User: The target is a helix-turn-helix transcriptional regulator from Bacillota. Everything here, structures and binding effects alike, is a computational prediction, with no laboratory measurement behind it.
Target sequence: MIRYKFEILKELKKRGYSAYALRTKKVFGERTLTDLRHGKPVLSDKNLSILCRLLDMQPGDLLEYVPDPETDQTAERLNSD
Starting antibody, heavy then light variable domain, each chain numbered sequentially: VH: EVKLVESEGGLVQPGSSMKFSCTASGFTISDYNMAWVRQVPGKGLEWVANIYPIQGSTDYLDSLKSRFIISRDNAKNILYLQMSSLKSEDTATYYCAREGNGFALDYWGQGTTLTVSS VL: DIVMTQSQKFMSTSVGDRVSVTCKASQNVEQLVAWYQQKPGQSPKALIYSASNRYSGVPDRFTGSGSGTDFTLTINNVQSEDLAYFCQQGLTPKDTFGGGTKLEIK

Modelled complex:
């Protein structure tokens, strides 16, 4: 799965971007703010670009891939022969 | 480089309409909150309108919302300000500006002057 | 509306001096204040965002401070140019600006 490396809204707040300010300035829609609050990755080109700009980070600085057990088992089966 | 260039200003009579354009280069305008700000000579700055990134919703100075329309053409990377029912009080230099970090206006155009006079 | 007040419209100073330009917000604006420099006949130039962060290329003689309602732009080693300085709050959809402070160089 893809997940954030840290709490996005907490890090934005440290940079002066309170959730209130992000909403009033219409930086993100309410769906996106809800996803950020719950740690759900925001993967649209536009919203991810905004996140990277506000945090001064590359996508790889804020996101990571964590393999799931089914993917690992599939790779192991392919190598057993 | 980021660059904003407003169209030529003009002298118009009260009640007339005028449209300013602002050509942006070095960034995609639909990714930023874009603003028009005006300044009467020797006076302070007054925010006029914003168009927000992505969906392009807008906000206006209350006294202007019935007469002024901010819009953009994302394909041409151009911001617009349509002004109607112009009054002498609208005489000012108009700036196109980009909202950056901290919601500051980090880049401004050179400004374009509207004169409303009979 | 959030009113940004720069109580001094003019400040007399000399080249090389240290001056402080103040800005007071009518409500808490968190740290979301910017400072601008404007030369006569030119558009404003952004100096400071989020109260204390300098934009790239802005000399370190410009220092911003404050939070909440009281904000200060400190200018060290004042230059000989006739310049104006404006604050701006960016917390609300309607940006509001201070009336400006012009340095009068002796």
The first variant changes the third CDR of the heavy chain: phenylalanine 103 to tyrosine. What does that do?

Model: It is predicted to destabilize the complex strongly, so the parent sequence stays as it is. In the parent, heavy Phe103 packs against the target's Tyr17, Ala21, Lys25 and Val27. With tyrosine there, the model no longer settles on a reliable pose, so no replacement contacts can be read. The two side chains are both aromatic and differ by one hydroxyl, so a likely reason is that this largely nonpolar contact has no good place for the added polar group.

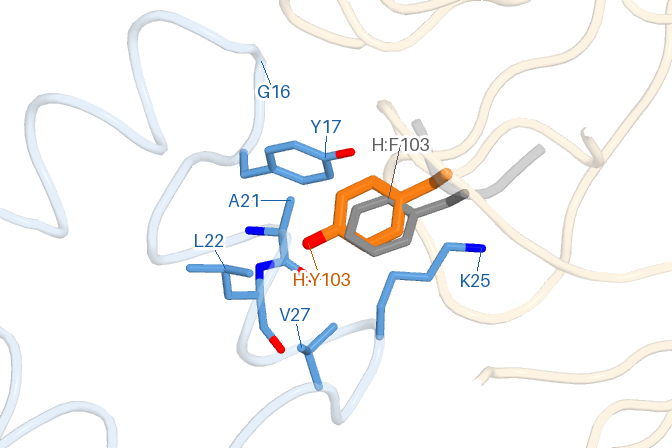
Heavy phenylalanine 103 to tyrosine, with the old side chain in gray, the new one in orange and target residues including Tyr17, Ala21, Lys25 and Val27 in blue. Throughout, dashed lines are the polar contacts of just the one model drawn; only those that persist from model to model count as bonds in the text.

User: Next, the first CDR of the light chain: leucine 32 to aspartate. How does this variant fare?

Model: It comes out far behind in the prediction, and the parent sequence is kept. Light Leu32 touches the target only lightly, at Gly16 and Ala21. The aspartate variant gives no dependable pose, so its contacts are unknown. The replacement puts a negative charge where a nonpolar side chain sat beside two small, uncharged residues, which may be what the interface tolerates poorly. A light contact in the model, then, does not mean that a position is free to change.

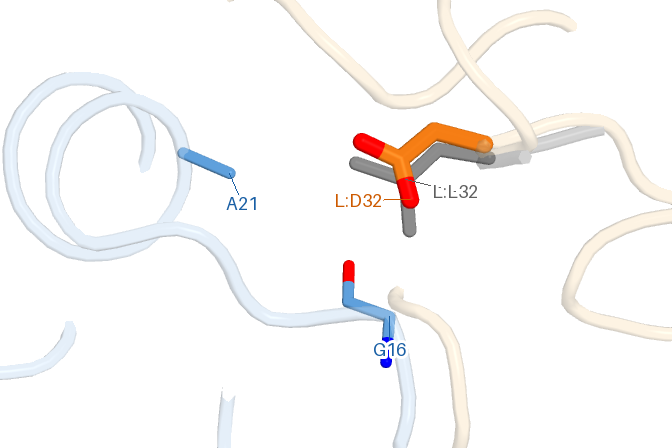
Light leucine 32 to aspartate near the target's Gly16 and Ala21, with the variant laid onto the earlier design's pose.

User: What about the third CDR of the light chain, with leucine 91 to glutamine?

Model: The modelled interaction is about as strong as before, so this replacement is not carried forward. Light Leu91 packs on the target's Tyr20 and Ala21, and its backbone hydrogen-bonds to Thr24. Gln91 keeps the packing on Tyr20 and the backbone bond but loses Ala21.

Other contacts shift too. Light Glu30 exchanges its hydrogen bond with Ser18 for a salt bridge with Lys13 and also packs on Gly16, as does light Leu32, while heavy Asp31 loses its backbone bond to Arg53. These gains and losses may roughly cancel.

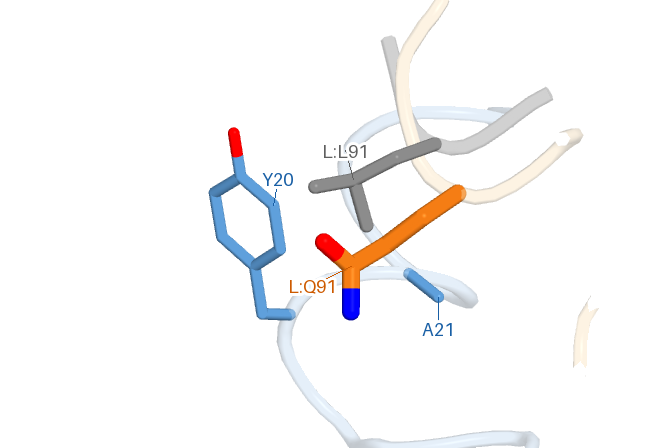
Light leucine 91 to glutamine beside the target's Tyr20 and Ala21.

User: Now two light-chain replacements together, on the same parent: glycine 90 to aspartate and leucine 91 to tyrosine.

Model: The pair is predicted to destabilize the complex, and neither replacement is kept. Before the change, Gly90 only grazes the target's Lys25, while Leu91 makes the contacts with Tyr20, Ala21 and Thr24. Afterwards the model offers no trustworthy pose. An acid near a lysine might look attractive on charge alone, but that does not rescue this variant. Since both residues change at once, the loss cannot be assigned to either.

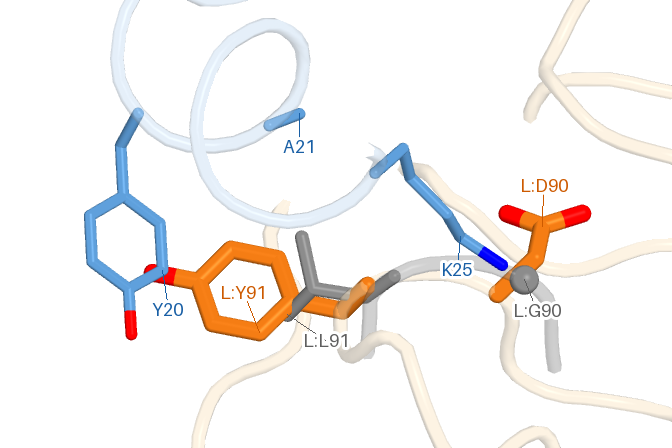
Light glycine 90 to aspartate and leucine 91 to tyrosine, with the target's Tyr20, Ala21 and Lys25.

User: Suppose glycine 90 stays, and light leucine 91 to tyrosine is paired with light threonine 92 to aspartate instead?

Model: This variant also comes out behind in the prediction, and the parent sequence remains unchanged. Light Thr92 contributes a backbone hydrogen bond to the target's Lys25, next to the contacts of Leu91. Once more the pose is too uncertain to show what becomes of either. Tyrosine 91 is common to both weaker pairs, which raises suspicion about it without proving anything, because it has not been tried alone.

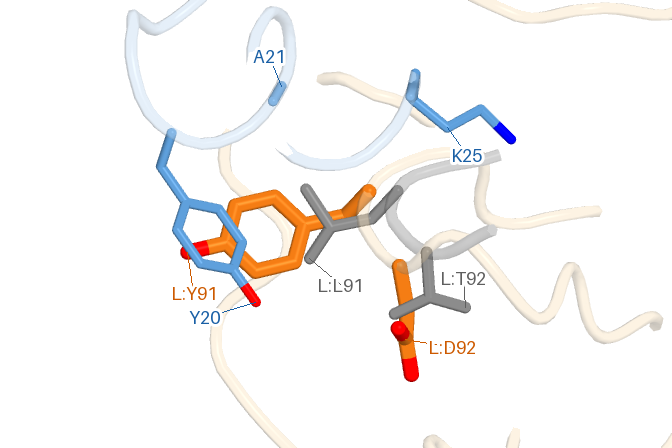
Light leucine 91 to tyrosine and threonine 92 to aspartate, with the target's Tyr20, Ala21 and Lys25.

User: Back to the heavy chain's third CDR: phenylalanine 103 to leucine?

Model: The prediction shows no real change, so phenylalanine stays in the parent sequence. Leu103 still packs on the target's Tyr17, Lys25 and Val27, giving up only Ala21. Leucine lacks the aromatic ring but remains nonpolar and fairly large. That fits the idea that this position needs greasy bulk more than aromaticity, and that tyrosine's hydroxyl is the problem there.

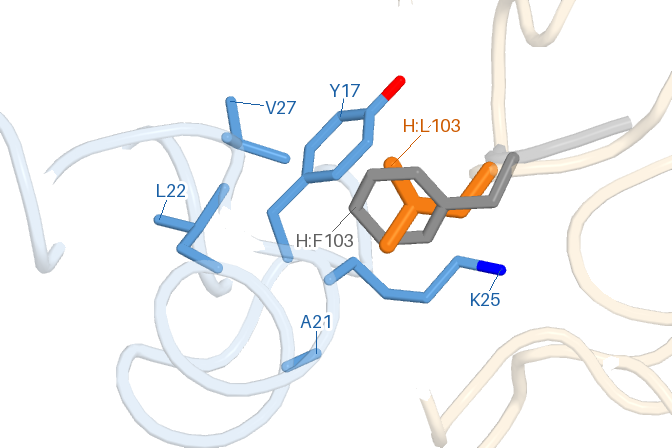
Heavy phenylalanine 103 to leucine among the target's Tyr17, Ala21, Lys25 and Val27.

User: In the light chain's first CDR, what does glutamine 31 to valine do?

Model: It is predicted to stabilize the complex by a large margin, and Val31 joins the parent sequence. Light Gln31 barely reaches the target's Gly16, whereas Val31 packs against it. A plausible reason is that a compact nonpolar side chain suits a glycine surface better than a polar amide that finds no hydrogen-bonding partner on the target. One small contact is still thin evidence for so large an effect, so part of the gain remains unexplained.

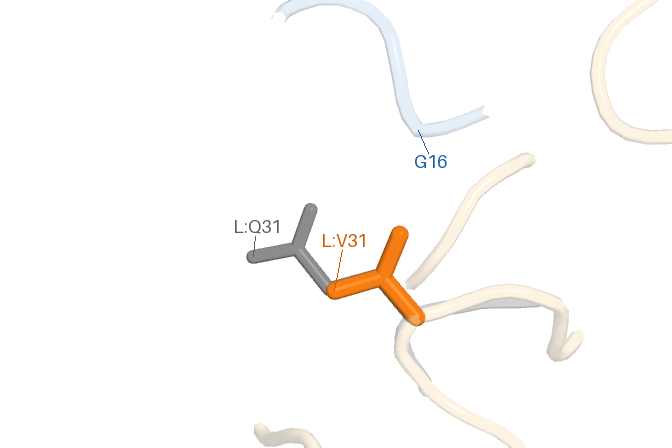
Light glutamine 31 to valine at the target's Gly16.

User: With light Val31 now in the parent, what follows from light leucine 91 to phenylalanine?

Model: The modelled interaction gets weaker, and leucine is retained. Phe91 still packs on the target's Tyr20 and keeps the backbone hydrogen bond to Thr24, but its packing on Ala21 disappears. That loss alone is not a sufficient explanation, since glutamine lost the same contact at no predicted cost. The size of the aromatic ring may be the difference, which would also agree with the two weaker pairs containing tyrosine.

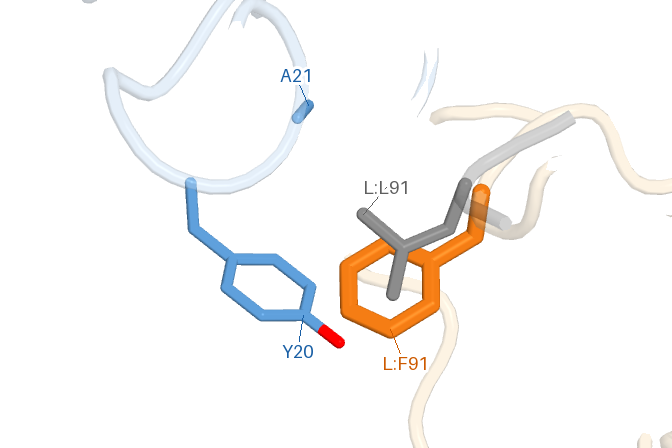
Light leucine 91 to phenylalanine beside the target's Tyr20 and Ala21.

User: Two heavy-chain replacements come next: tyrosine 52 to histidine in the second CDR and phenylalanine 103 to proline in the third.

Model: Together they are predicted to destabilize the complex severely, so the parent sequence stands. Tyr52 packs on the target's Lys25 and Lys26, and Phe103 on Tyr17, Lys25 and Val27. The model finds no convincing pose for the variant. Both replacements shrink a large side chain that was in contact, so lost packing is a reasonable suspicion, but the pair does not show which change matters more.

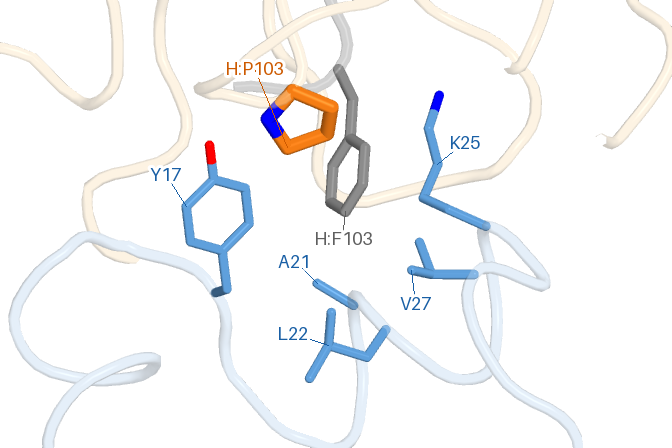
Heavy phenylalanine 103 to proline, one of this variant's two replacements, near the target's Tyr17, Ala21, Lys25 and Val27.

User: And one replacement in each chain: heavy tyrosine 32 to glutamate, in the first CDR, with light serine 50 to tyrosine, in the second?

Model: This variant falls far behind in the prediction, and both original residues are kept. Heavy Tyr32 packs on the target's Arg53, while light Ser50 just brushes Arg15. Glutamate opposite an arginine could look promising by charge, yet no reliable pose emerges. The contacts do not explain the result, and the two replacements cannot be separated.

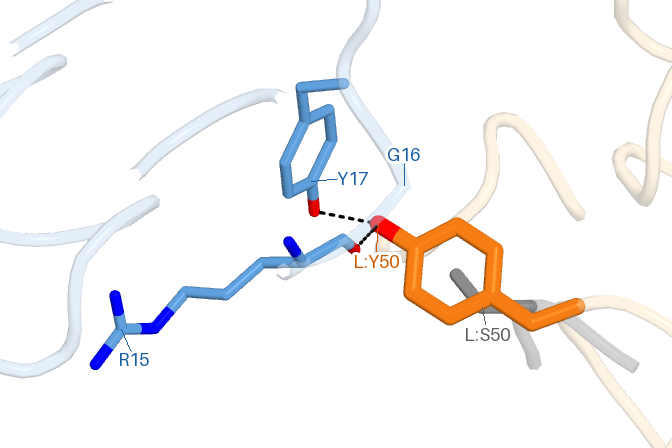
Light serine 50 to tyrosine, one of this variant's two replacements, near the target's Arg15, Gly16 and Tyr17.

User: In the heavy chain's second CDR, how does glutamine 55 to glutamate compare with the parent?

Model: It is level with the parent in the prediction and is not carried forward. Neither Gln55 nor Glu55 holds a steady contact with the target, so the added charge has no evident partner. Nearby, the side chain of heavy Asn33 gains a hydrogen bond to the backbone of Lys25, while heavy Ile54 stops packing on Lys46. The net effect is neutral.

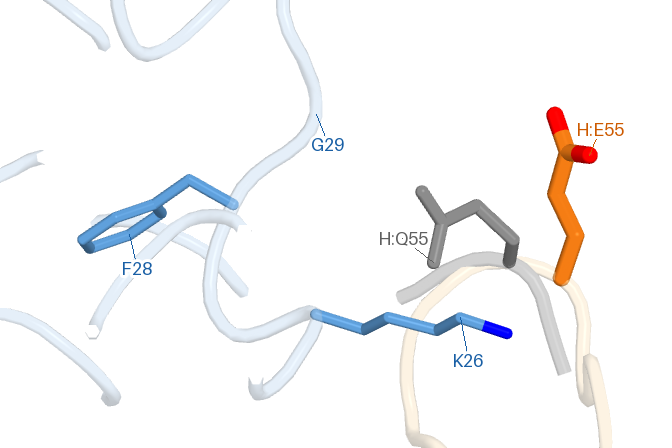
Heavy glutamine 55 to glutamate, with the target's Lys26, Phe28 and Gly29.

User: Light serine 50 comes up again, this time alone and changed to asparagine. What happens?

Model: The modelled interaction neither strengthens nor weakens noticeably, so serine remains. Asn50 does gain something visible: its side chain hydrogen-bonds to the backbone of the target's Arg15, which Ser50 only brushed. An extra hydrogen bond need not bring a net gain, perhaps because the polar groups must give up water to form it.

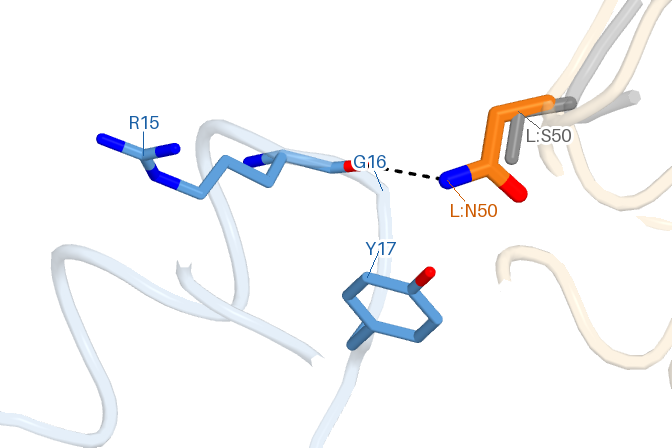
Light serine 50 to asparagine, near the target's Arg15, Gly16 and Tyr17.

User: What about proline 53 to leucine in the heavy chain's second CDR?

Model: The variant comes out ahead in the prediction, a plain improvement, and Leu53 enters the parent sequence beside light Val31. Pro53 scarcely meets the target's Ile50. Leu53 packs on Val27, Lys46 and Ile50, and its backbone hydrogen-bonds to Lys46.

The neighbors adjust as well. Heavy Asn33 bonds to the backbone of Lys25, Ser57 bonds to Lys26, and Ile54 moves its packing from Lys46 to Lys26. Heavy Asp31 loses its salt bridge with Lys46. The likely benefit is the larger nonpolar contact, which seems to outweigh the lost charge pair.

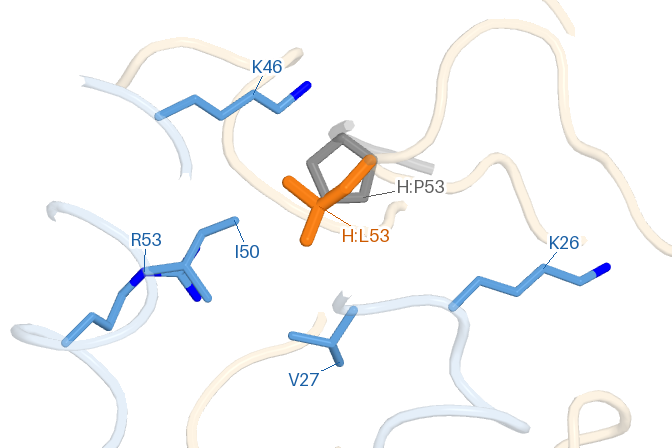
Heavy proline 53 to leucine, near the target's Val27, Lys46 and Ile50.

User: On that updated parent, what does light threonine 92 to valine do?

Model: Its predicted effect is negligible, and threonine stays. The backbone hydrogen bond from Thr92 to the target's Lys25 is gone, and Val92 makes only slight contact with Tyr20. Heavy Ser57 also loses its hydrogen bond to Lys26. The contacts suggest a loss that the prediction does not show, so that backbone bond is probably not decisive.

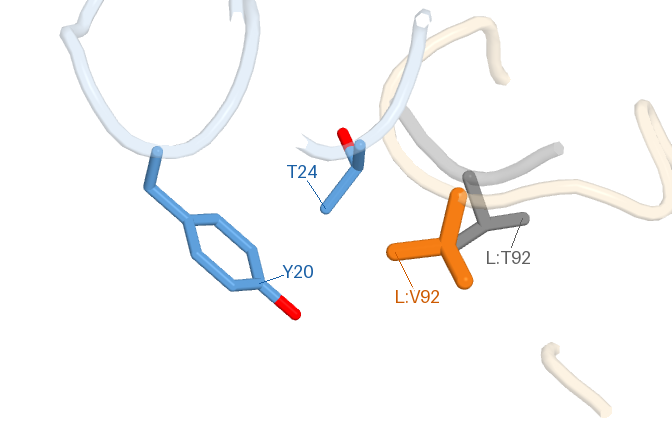
Light threonine 92 to valine, near the target's Tyr20 and Thr24.

User: Then a pair across the chains: heavy isoleucine 54 to aspartate and light tyrosine 55 to phenylalanine, each in its chain's second CDR.

Model: The pair is predicted to stabilize the complex, again by a plain margin, and both replacements are carried forward. Heavy Asp54 still packs on the target's Lys26, as Ile54 did, and adds a backbone hydrogen bond to Lys46. An acid between two lysines is a sensible match of charge, although no salt bridge from it is modelled. Light residue 55 has no steady target contact before or after.

There are costs: Leu53 no longer packs on Ile50, Asp59 loses its salt bridge with Lys26, and Ser57 now packs on Lys26 instead of hydrogen-bonding to it. The contacts point toward Asp54, but only separate tests could divide the credit.

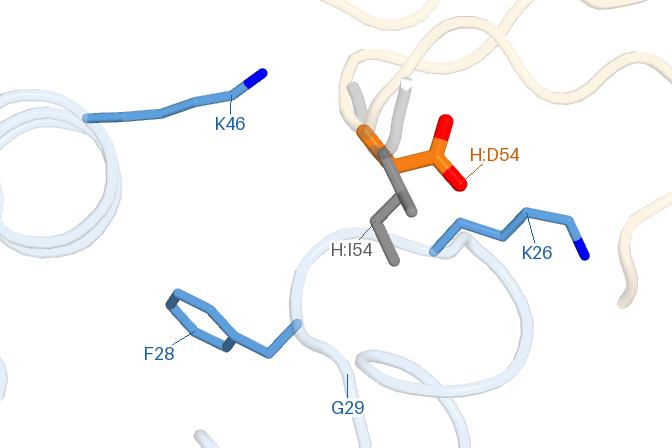
Heavy isoleucine 54 to aspartate, one of this variant's two replacements, near the target's Lys26 and Lys46.

User: Which sequence is best overall, and what does this target want from a binder?

Model: The best is the last variant, carrying light Val31, heavy Leu53, heavy Asp54 and light Phe55. It is predicted to bind far more strongly than the starting antibody, with a confidently modelled interface.
Best sequence, heavy then light: VH: EVKLVESEGGLVQPGSSMKFSCTASGFTISDYNMAWVRQVPGKGLEWVANIYLDQGSTDYLDSLKSRFIISRDNAKNILYLQMSSLKSEDTATYYCAREGNGFALDYWGQGTTLTVSS VL: DIVMTQSQKFMSTSVGDRVSVTCKASQNVEVLVAWYQQKPGQSPKALIYSASNRFSGVPDRFTGSGSGTDFTLTINNVQSEDLAYFCQQGLTPKDTFGGGTKLEIK

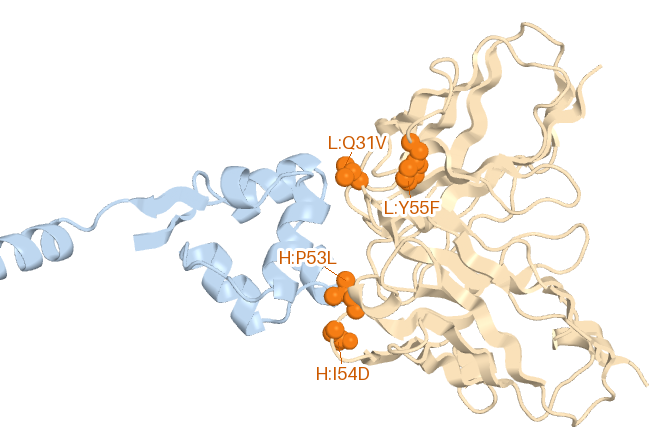
The whole final complex, with the target in pale blue, the antibody in pale orange and the changed side chains as orange spheres.

User: Which positions carry that interface, and what should a designer keep or avoid?

Model: The predictions favor a nonpolar side chain of good size at heavy 103, set against the target's Tyr17, Lys25 and Val27. Phenylalanine and leucine serve about equally, tyrosine does badly, and proline fails in company with another change. At light 91, leucine or glutamine is acceptable, while phenylalanine is worse and tyrosine is doubtful.

Small or medium nonpolar residues suit the edges: valine at light 31 against Gly16, and leucine at heavy 53 against Val27. Light Leu32 is best not made acidic.

The target's Lys25, Lys26 and Lys46 make acids useful in the right places. Heavy Glu99 and light Asp95 both form salt bridges with Lys25 in the final model, and heavy Asp54 sits by Lys26 and Lys46, though its benefit was seen only together with light Phe55. Charge alone is a poor guide, since acids at light 90 and 92 and at heavy 32 appear only in losing pairs.

Heavy Tyr52 on Lys25 and Lys26, and heavy Tyr32 on Arg53, are prudent to keep, although neither was tested alone. Light 50 and 92 tolerate the modest changes tried singly, asparagine and valine, without predicted gain.